The target is a nucleotidyltransferase domain-containing protein from Chloroflexota.

Target sequence: MPNQTVQQAIQMMVERLVARFDPEQIILFGSQARESANPASDVDLLVIMPFSGSKRAKQLEMRVALRDITIPKDIILATPDEVTRRRDIVGTIIRPALREGKVLYARSPE

Starting nanobody, numbered sequentially along the chain: QVQLVESGGGLVQVGGSLRLSCVVSGSISDDYPMGWYRQAPGKRREMVADIFIFGLIKYAGSVKGRFTISRDNAKKTSYLQMNNVKPEDTGVYYCRLVIYRPYWGQGTQVTVSS

In silico complex, binder last:
């Protein structure tokens, strides 16, 4: 688990991402999701949601929305279809994120 | 193996209070989203309240101010405090736990009578 200061930053990021983008899920992965986390490590977030247009443009929009939160972070955007296709594929970012990550937010089913 | 057990349902008078509990068993971390959902006959299952790791809480508009979700991580238990209940609160209440996919309990019936 991340230390208290990093947890507060993640909380702020999750709340803002949820309010502005209405994602289906947000998953913490990488070193901050593991017990061996280095406090200086980036916060790696997988944001799962449908989107149209450029993935790169949408990821930039998210980074701009979070620019005042100065903790080092990396935002990876994936559609639900990409997650379904890649969840069991060795070598993808998706597979370890789902296997080793911590779900921070999940939208209620309709 | 993860199991969810709801308890605390039953008959309650309009304006009354009821507290639901959901105990999680199995070898899991305390760091997963939990929530309460309900389903009335002929209607879709709807979110009532969700509590996420790091303390984010969401409520359905119809219950905000009347219901409170909480958790006790040491007991691996989620609670739904239902105050000032209304007839439309009648239904089967389900506990939800999200790991890599949702897990559901079997549900507990809440019936609001006048």
């Amino acid at each position: 688990m991340p230390n208290q200061t990093v947890q507060q930053a993640i909380q702020m990021m999750v709340e803002r991402l949820v309010a502005r983008f209405d994602p289906e899920q947000i998953i913490l992965f990488g070193s901050q999701a593991r017990e061996s986390a280095n406090p200086a490590s980036d916060v790696d977030l997988l944001v799962i949601m449908p989107f149209s247009g450029s993935k790169r443009a949408k990821q930039l929009e998210m980074r701009v929305a979070l620019r005042d939160i100065t903790i080092p972070k990396d935002i990876i955007l994936a559609t639900p279809d990409e997650v379904t296709r890649r969840r069991d594929i060795v070598g993808t970012i998706i597979r370890p994120a789902l296997r080793e990550g911590k779900v921070l937010y999940a939208r209620s089913p309709e | 193996q993860v199991q969810l057990v709801e308890s605390g349902g039953g008959l309650v008078q309009v304006g009354g209070s009821l507290r639901l509990s959901c105990v999680v068993s199995g070898s899991i971390s305390d760091d997963y989203p939990m929530g309460w959902y309900r389903q009335a006959p002929g209607k879709r299952r709807e979110m009532v309240a969700d509590i996420f790791i790091f303390g984010l809480i969401k409520y359905a508009g119809s219950v905000k101010g009347r219901f409170t979700i909480s958790r006790d991580n040491a007991k691996k238990t989620s609670y739904l405090q239902m105050n000032n209940v209304k007839p439309e609160d009648t239904g089967v209440y389900y506990c939800r736990l999200v790991i890599y996919r949702p897990y559901w309990g079997q549900g507990t019936q809440v019936t609001v009578s006048s």

All structures and effects on binding described here are computed predictions, not measurements.

## Variant 1: S29A, P33E

The starting nanobody, which serves as the first template, has no reliable pose, so neither S29 nor P33 in its CDR1 has known contacts. Replacing them with alanine and glutamate is predicted to be harmful. The variant also lacks a reliable pose, and the template is kept.

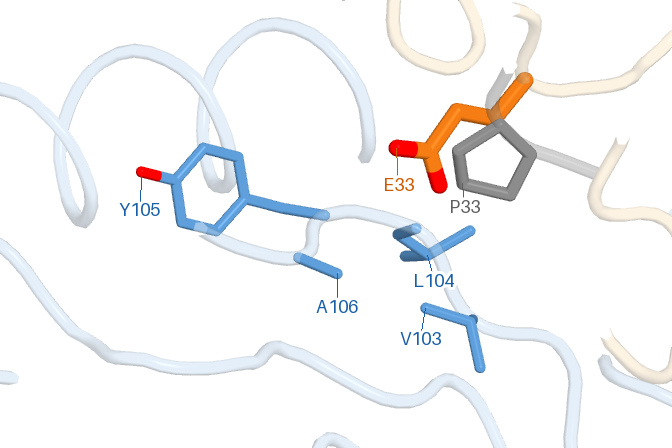
P33E beside target V103, L104, Y105 and A106, with the old side chain in gray, the new one in orange and target residues in blue. Dashes in these pictures mark polar contacts in a single prediction; some don't hold up in repeat predictions, and the text doesn't count them.

## Variant 2: P33L, F52D, I53F, F54A

Leucine enters CDR1 while three hydrophobic CDR2 residues, none with established partners, are exchanged. The result is expected to be a weaker binder. Its placement remains uncertain, leaving no contacts to explain the decline.

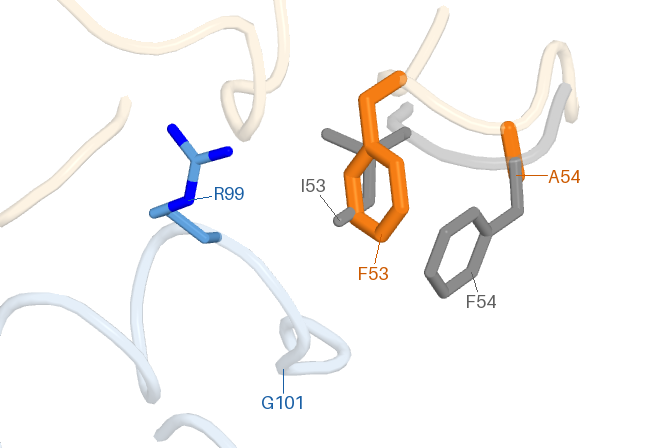
F54A and I53F near target R99 and G101, with the old binder laid onto the new pose.

## Variant 3: P33M, F52L

Flexible aliphatic side chains replace the rings of binder P33 and F52, whose partners are still unknown. By the model, this variant is less likely to bind. Again no dependable pose emerges, and the starting sequence remains the template.

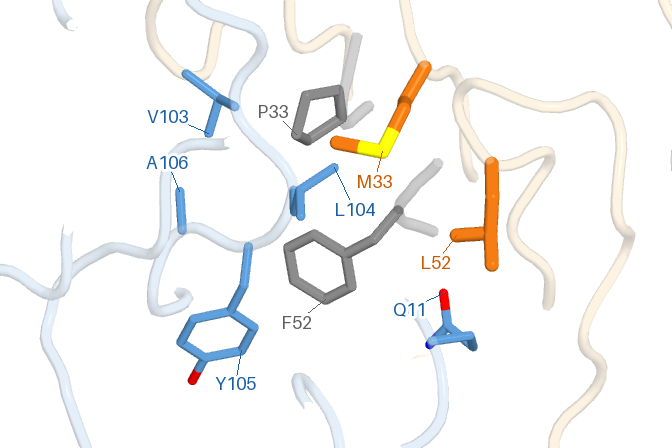
P33M and F52L with target Q11 and V103 to A106.

## Variant 4: I53T, F54Y, L56F, Y100R

Three replacements fall in CDR2 and one in CDR3, all at positions without assigned contacts. Together they are predicted to be helpful, and the variant becomes the template.

A defined pose now appears. Binder T53 rests against target strand residue L104, and Y54 covers target Q7, I10, Q11 and L104. Binder F56 lies across target helix residues V14, E15 and V18 and strand residue Y105, while R100 hydrogen-bonds to the backbone of target R99. The aromatic pair plausibly buries a largely nonpolar patch between helix and strand, although no replacement can be credited alone.

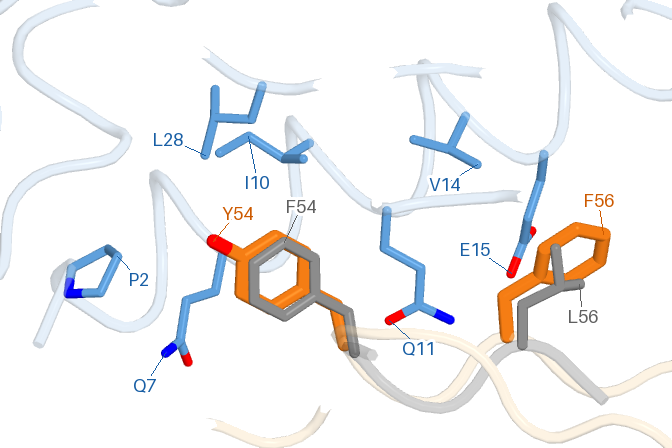
F54Y and L56F with target P2, Q7, I10, Q11, V14, E15 and L28.

## Variant 5: I28V, R101D

Neither binder I28 in CDR1 nor R101 in CDR3 touches the target consistently. With the first shortened and the charge of the second reversed, the design is expected to be a stronger binder, and both replacements are carried forward. The new residues make no lasting contact either, so the interface offers no direct explanation.

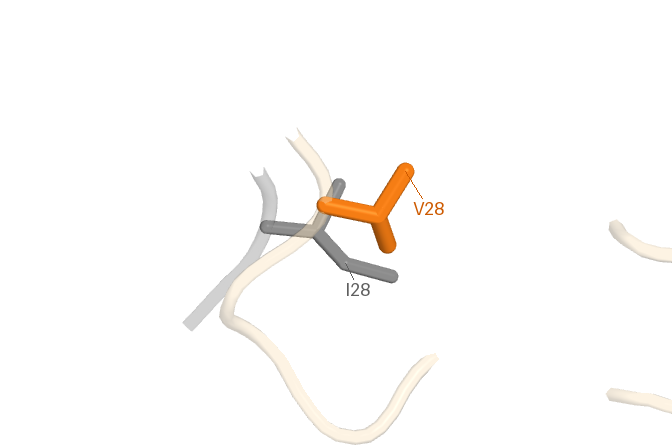
I28V, with no target residue close enough to be drawn.

## Variant 6: D31N, F52L

In the template, D31 of CDR1 grazes target K102, and F52 of CDR2 leans on target Y105. Removing the charge of one and the ring of the other is predicted to be very harmful. The pose is no longer reliable. Lost aromatic packing is a reasonable suspect, but D31N may contribute.

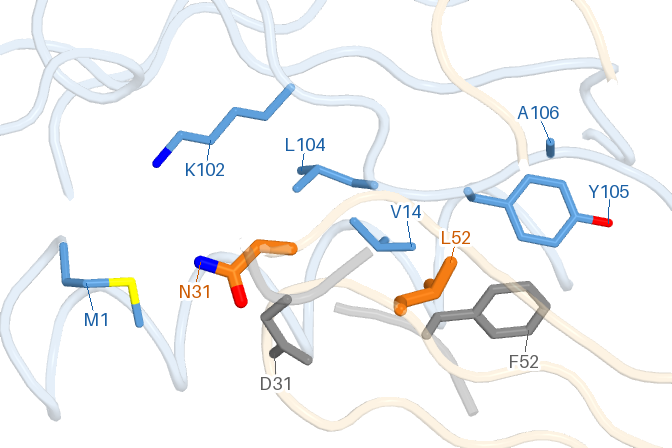
F52L and D31N with target M1, V14, K102, L104, Y105 and A106.

## Variant 7: Y54N

Binder Y54, here changed to asparagine, sits against target P2, Q7 and I10. The model finds this variant far less likely to bind and cannot place it with confidence. As the only replacement, Y54N accounts for the loss, probably because a small polar amide cannot cover the surface that the ring buries.

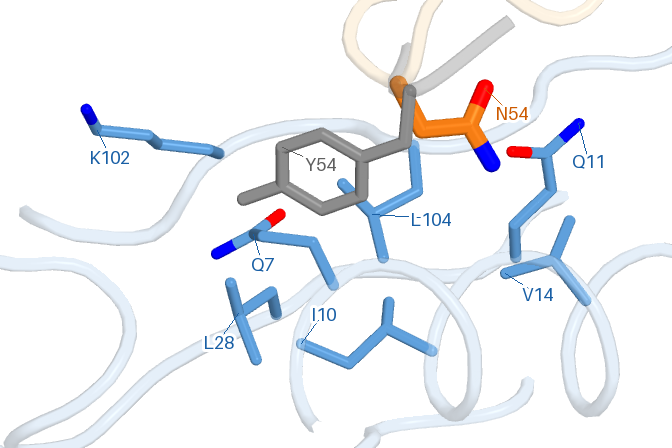
Y54N with target Q7, I10, Q11, V14, L28, K102 and L104.

## Variant 8: D50T, T53V, F56A, R96F

Binder D50 hydrogen-bonds to target S108, and T53 bonds to the backbone of target V103 while touching L104. Binder F56 spans the target's helix and strand, and R96 skims target residues A106 to P109. A much weaker binder is expected when all four are replaced. No credible pose survives, perhaps because polar anchors and a large ring disappear together.

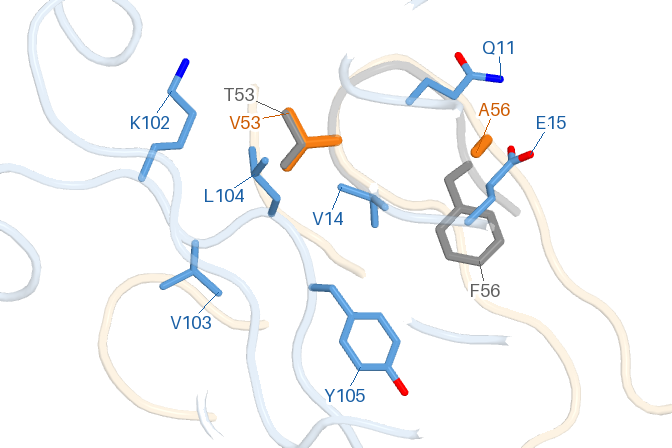
F56A and T53V with target Q11, V14, E15 and K102 to Y105.

## Variant 9: P33L, G55R

Both replacements add bulk, at binder P33, which rests on target V103, and at G55, which lightly touches target Q11. The pair is predicted to be harmful.

Binder L33 reaches target V103, L104 and Y105, R55 still only brushes target Q11, and R96 gains a hydrogen bond to the backbone of target A106. However, binder Y37 and D50 lose their hydrogen bonds to target S108, and Y37 leaves target P109. The added bulk may shift the nanobody away from this loop.

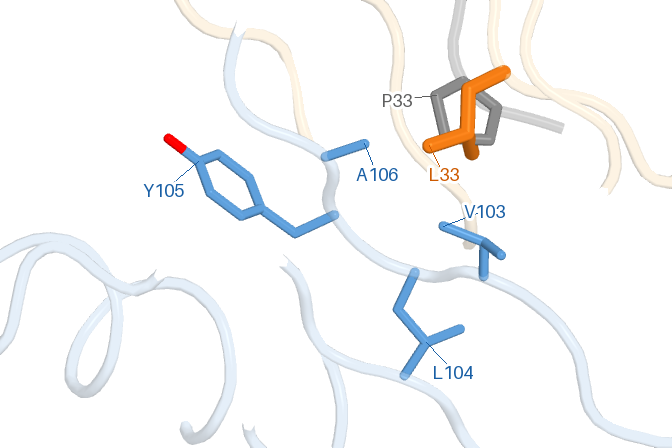
P33L with target V103, L104, Y105 and A106.

## Variant 10: Y54N, R96F

This variant replaces binder Y54, which covers target P2, Q7 and I10, and R96, which lies lightly along target A106 to P109. It is expected to be a far weaker binder and has no trustworthy pose. Since Y54N does this alone, little can be learned about R96F.

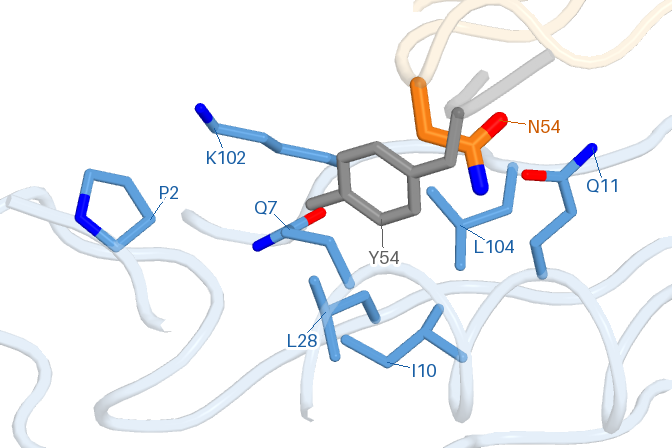
Y54N with target P2, Q7, I10, Q11, L28, K102 and L104.

## Variant 11: F56M, I99T, R100L, D101P

Binder F56 contacts target V14, E15, V18 and Y105. In CDR3, I99 grazes target V103, R100 lies against target L98 and bonds to its backbone, and D101 has no steady partner. These replacements make binding less likely in the model.

Binder M56 retains only target E15 and Y105, while T99 and P101 have no stable contacts. Binder L100 touches target L98 and V103 but lacks the hydrogen bond. These losses apparently outweigh new packing between binder R96 and target P109.

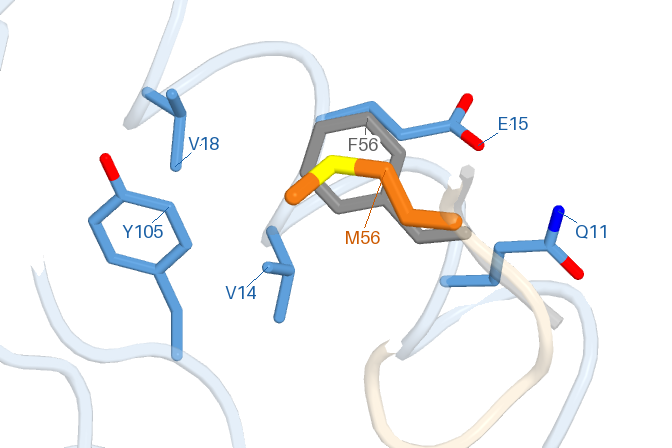
F56M with target Q11, V14, E15, V18 and Y105.

## Variant 12: D30Q, D50L, K58M, R100V

Four charged binder residues become neutral. D30 lightly touches target K102, and K58 brushes target V18 and Y105, whereas D50 and R100 hydrogen-bond to target S108 and the L98 backbone, respectively. The combination is predicted to be strongly harmful. The pose becomes uncertain, possibly because leucine and valine side chains cannot supply those bonds.

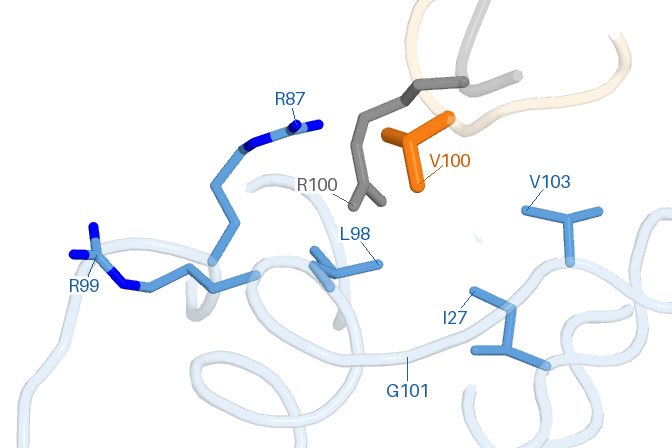
R100V with target I27, R87, L98, R99, G101 and V103.

## Variant 13: D30W, P102E

Binder D30 in CDR1 has only a marginal contact with target K102, and binder P102 in CDR3 has no steady one. With tryptophan and glutamate in their places, the model finds the design more likely to bind, and it becomes the template.

Binder W30 has no consistent partner, and E102 just reaches target P109. Binder R96, however, now hydrogen-bonds to the backbone of target R107 and lies against P109. The benefit may therefore be indirect, through better seating of this arginine.

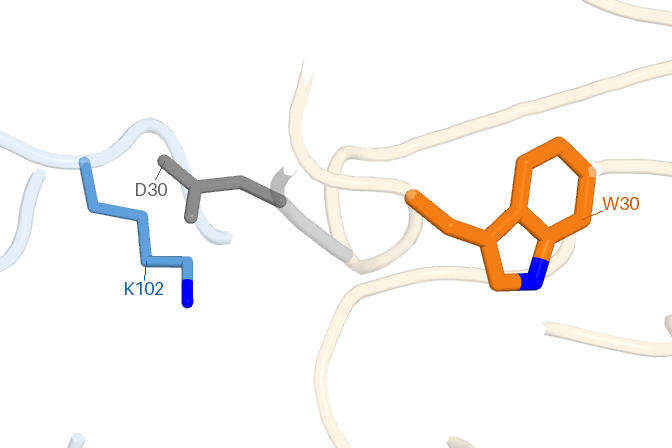
D30W near target K102.

## Variant 14: Y32E

Glutamate replaces binder Y32, a CDR1 residue that rests on target K102. A weaker binder is expected. This is despite a new salt bridge from E32 to that lysine and a hydrogen bond to it from binder S29. Exposed charge pairs often barely repay the cost of shedding water, which may apply here.

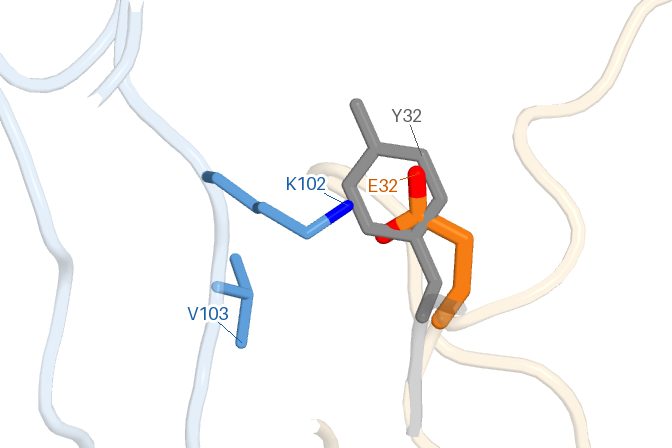
Y32E with target K102 and V103.

## Variant 15: F56M, R100S

Binder F56 covers target V14, E15, V18 and Y105, and R100 hydrogen-bonds to the backbone of target L98 and R99. Exchanging them for methionine and serine is predicted to be harmful.

Binder M56 misses target V18, and S100 has no steady contact, although Y54 gains target L104. Serine is probably too short to reach the target backbone, and methionine covers less of the helix. Either could explain the decline.

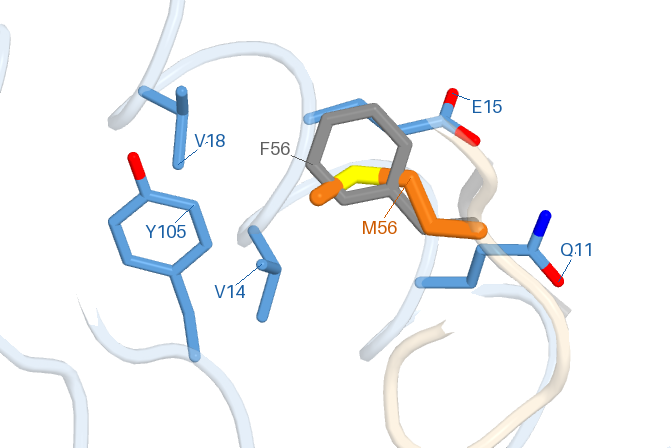
F56M with target Q11, V14, E15, V18 and Y105.

## Variant 16: D31T, K58S

Both binder residues are peripheral, with D31 grazing target M1 and K102, and K58 grazing target V18 and Y105. By the model, the variant is much less likely to bind. It loses its defined pose, an effect that such light contacts do not explain.

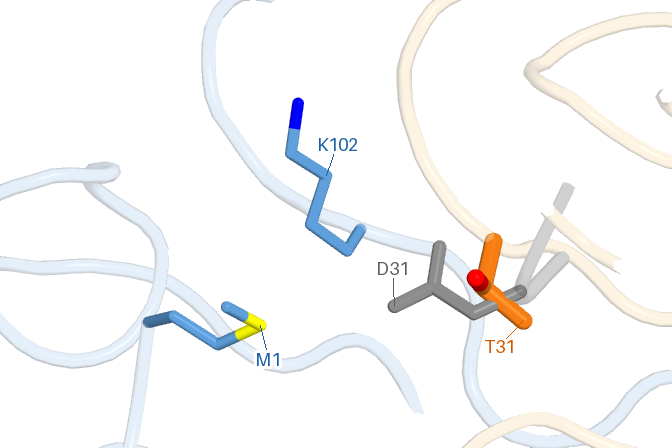
D31T with target M1 and K102.

## Variant 17: Y32H

Binder Y32, still resting on target K102, is replaced by the smaller ring of histidine. This is predicted to be helpful, and H32 enters the template. It makes no steady target contact, so the reason is unclear. Together with Y32E, the result suggests that engaging target K102 from this position is unnecessary.

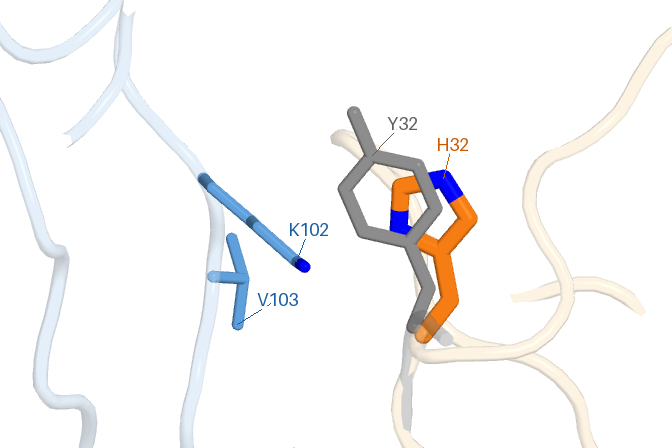
Y32H with target K102 and V103.

## Variant 18: P33L, T53V, F56M, R100P

Binder P33 and T53 hold target V103 and L104, with T53 bonding to the V103 backbone. Binder F56 bridges the target's helix and strand, and R100 bonds to the backbone of target L98 and R99. The variant is expected to be a weaker binder.

Its pose shifts. Binder L33 moves to target A106, V53 only skims target K102 and V103, and M56 moves to target Q11. Binder P100 meets target I27 and L98 and forms a backbone hydrogen bond with Q25. Binder D31 and Y54 also gain contacts, but M47 and D50 release target S108. The new arrangement seems a poor substitute for the original anchors.

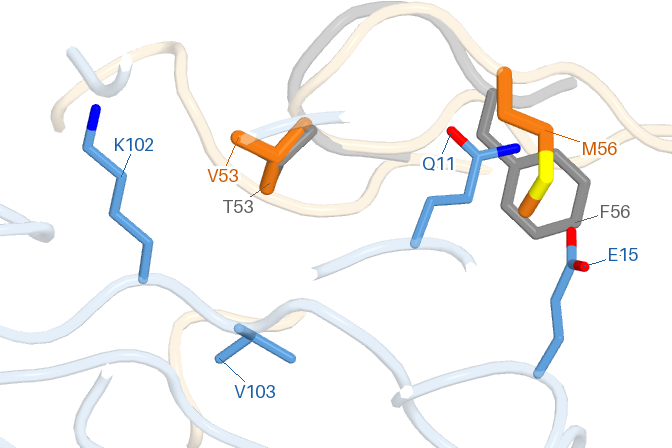
F56M and T53V with target Q11, E15, K102 and V103, the old binder laid onto the new pose.

## Variant 19: R96M

Binder R96 in CDR3 hydrogen-bonds to the backbone of target R107 and lies against P109. Methionine here is predicted to be severely harmful, and no reliable pose remains. Its side chain is long but cannot donate a hydrogen bond, which points to a need for the guanidinium group. Both variants carrying R96F also lose their poses, consistent with this reading.

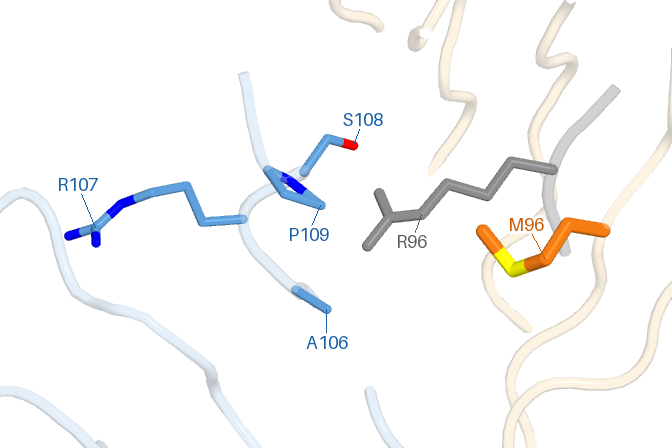
R96M with target A106, R107, S108 and P109.

## What the predictions favor

The best design is variant 17, carrying I28V, D30W, Y32H, I53T, F54Y, L56F, Y100R, R101D and P102E. It is expected to be a far stronger binder than the starting nanobody, although its modelled interface is only moderately confident.

Its sequence: QVQLVESGGGLVQVGGSLRLSCVVSGSVSWDHPMGWYRQAPGKRREMVADIFTYGFIKYAGSVKGRFTISRDNAKKTSYLQMNNVKPEDTGVYYCRLVIRDEYWGQGTQVTVSS

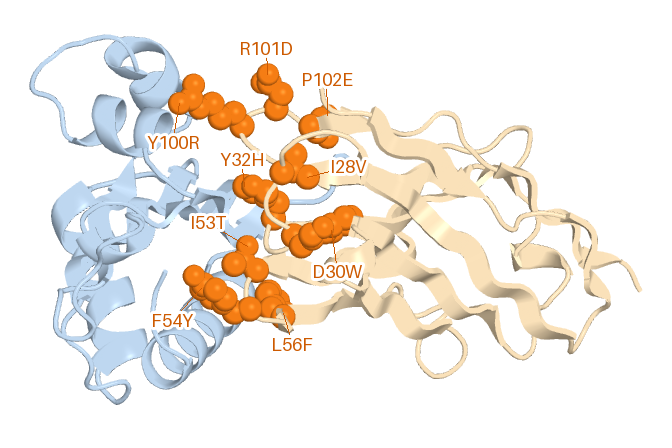
The whole final complex, with the target in pale blue, the binder in pale orange and side chains that differ from the start as orange spheres.

The predictions favor aromatic CDR2 residues over the target's helix and neighboring strand: F52 on target Y105, Y54 on target P2, Q7 and I10, and F56 on target V14, E15, V18 and Y105. Compact binder residues line the strand, with P33 and V98 against target V103 and T53 hydrogen-bonding to its backbone.

Polar side chains secure the edges. Binder R96 and R100 reach the target backbone at R107 and at L98 and R99, respectively. Binder Y37 and D50 hydrogen-bond to target S108, while framework M47 and W104 pack against the same loop and R44 pairs with target E110.

The clearest things to avoid, each tested alone, are asparagine at binder position 54, methionine at 96 and glutamate at 32, where histidine is preferred. Larger residues at 33, nonaromatic residues at 52 or 56, and loss of D31, D50 or R100 are also disfavored, though only in combination with other replacements. An added contact does not in itself improve a prediction, and the favored designs preserve both the aromatic packing and the hydrogen bonds around it.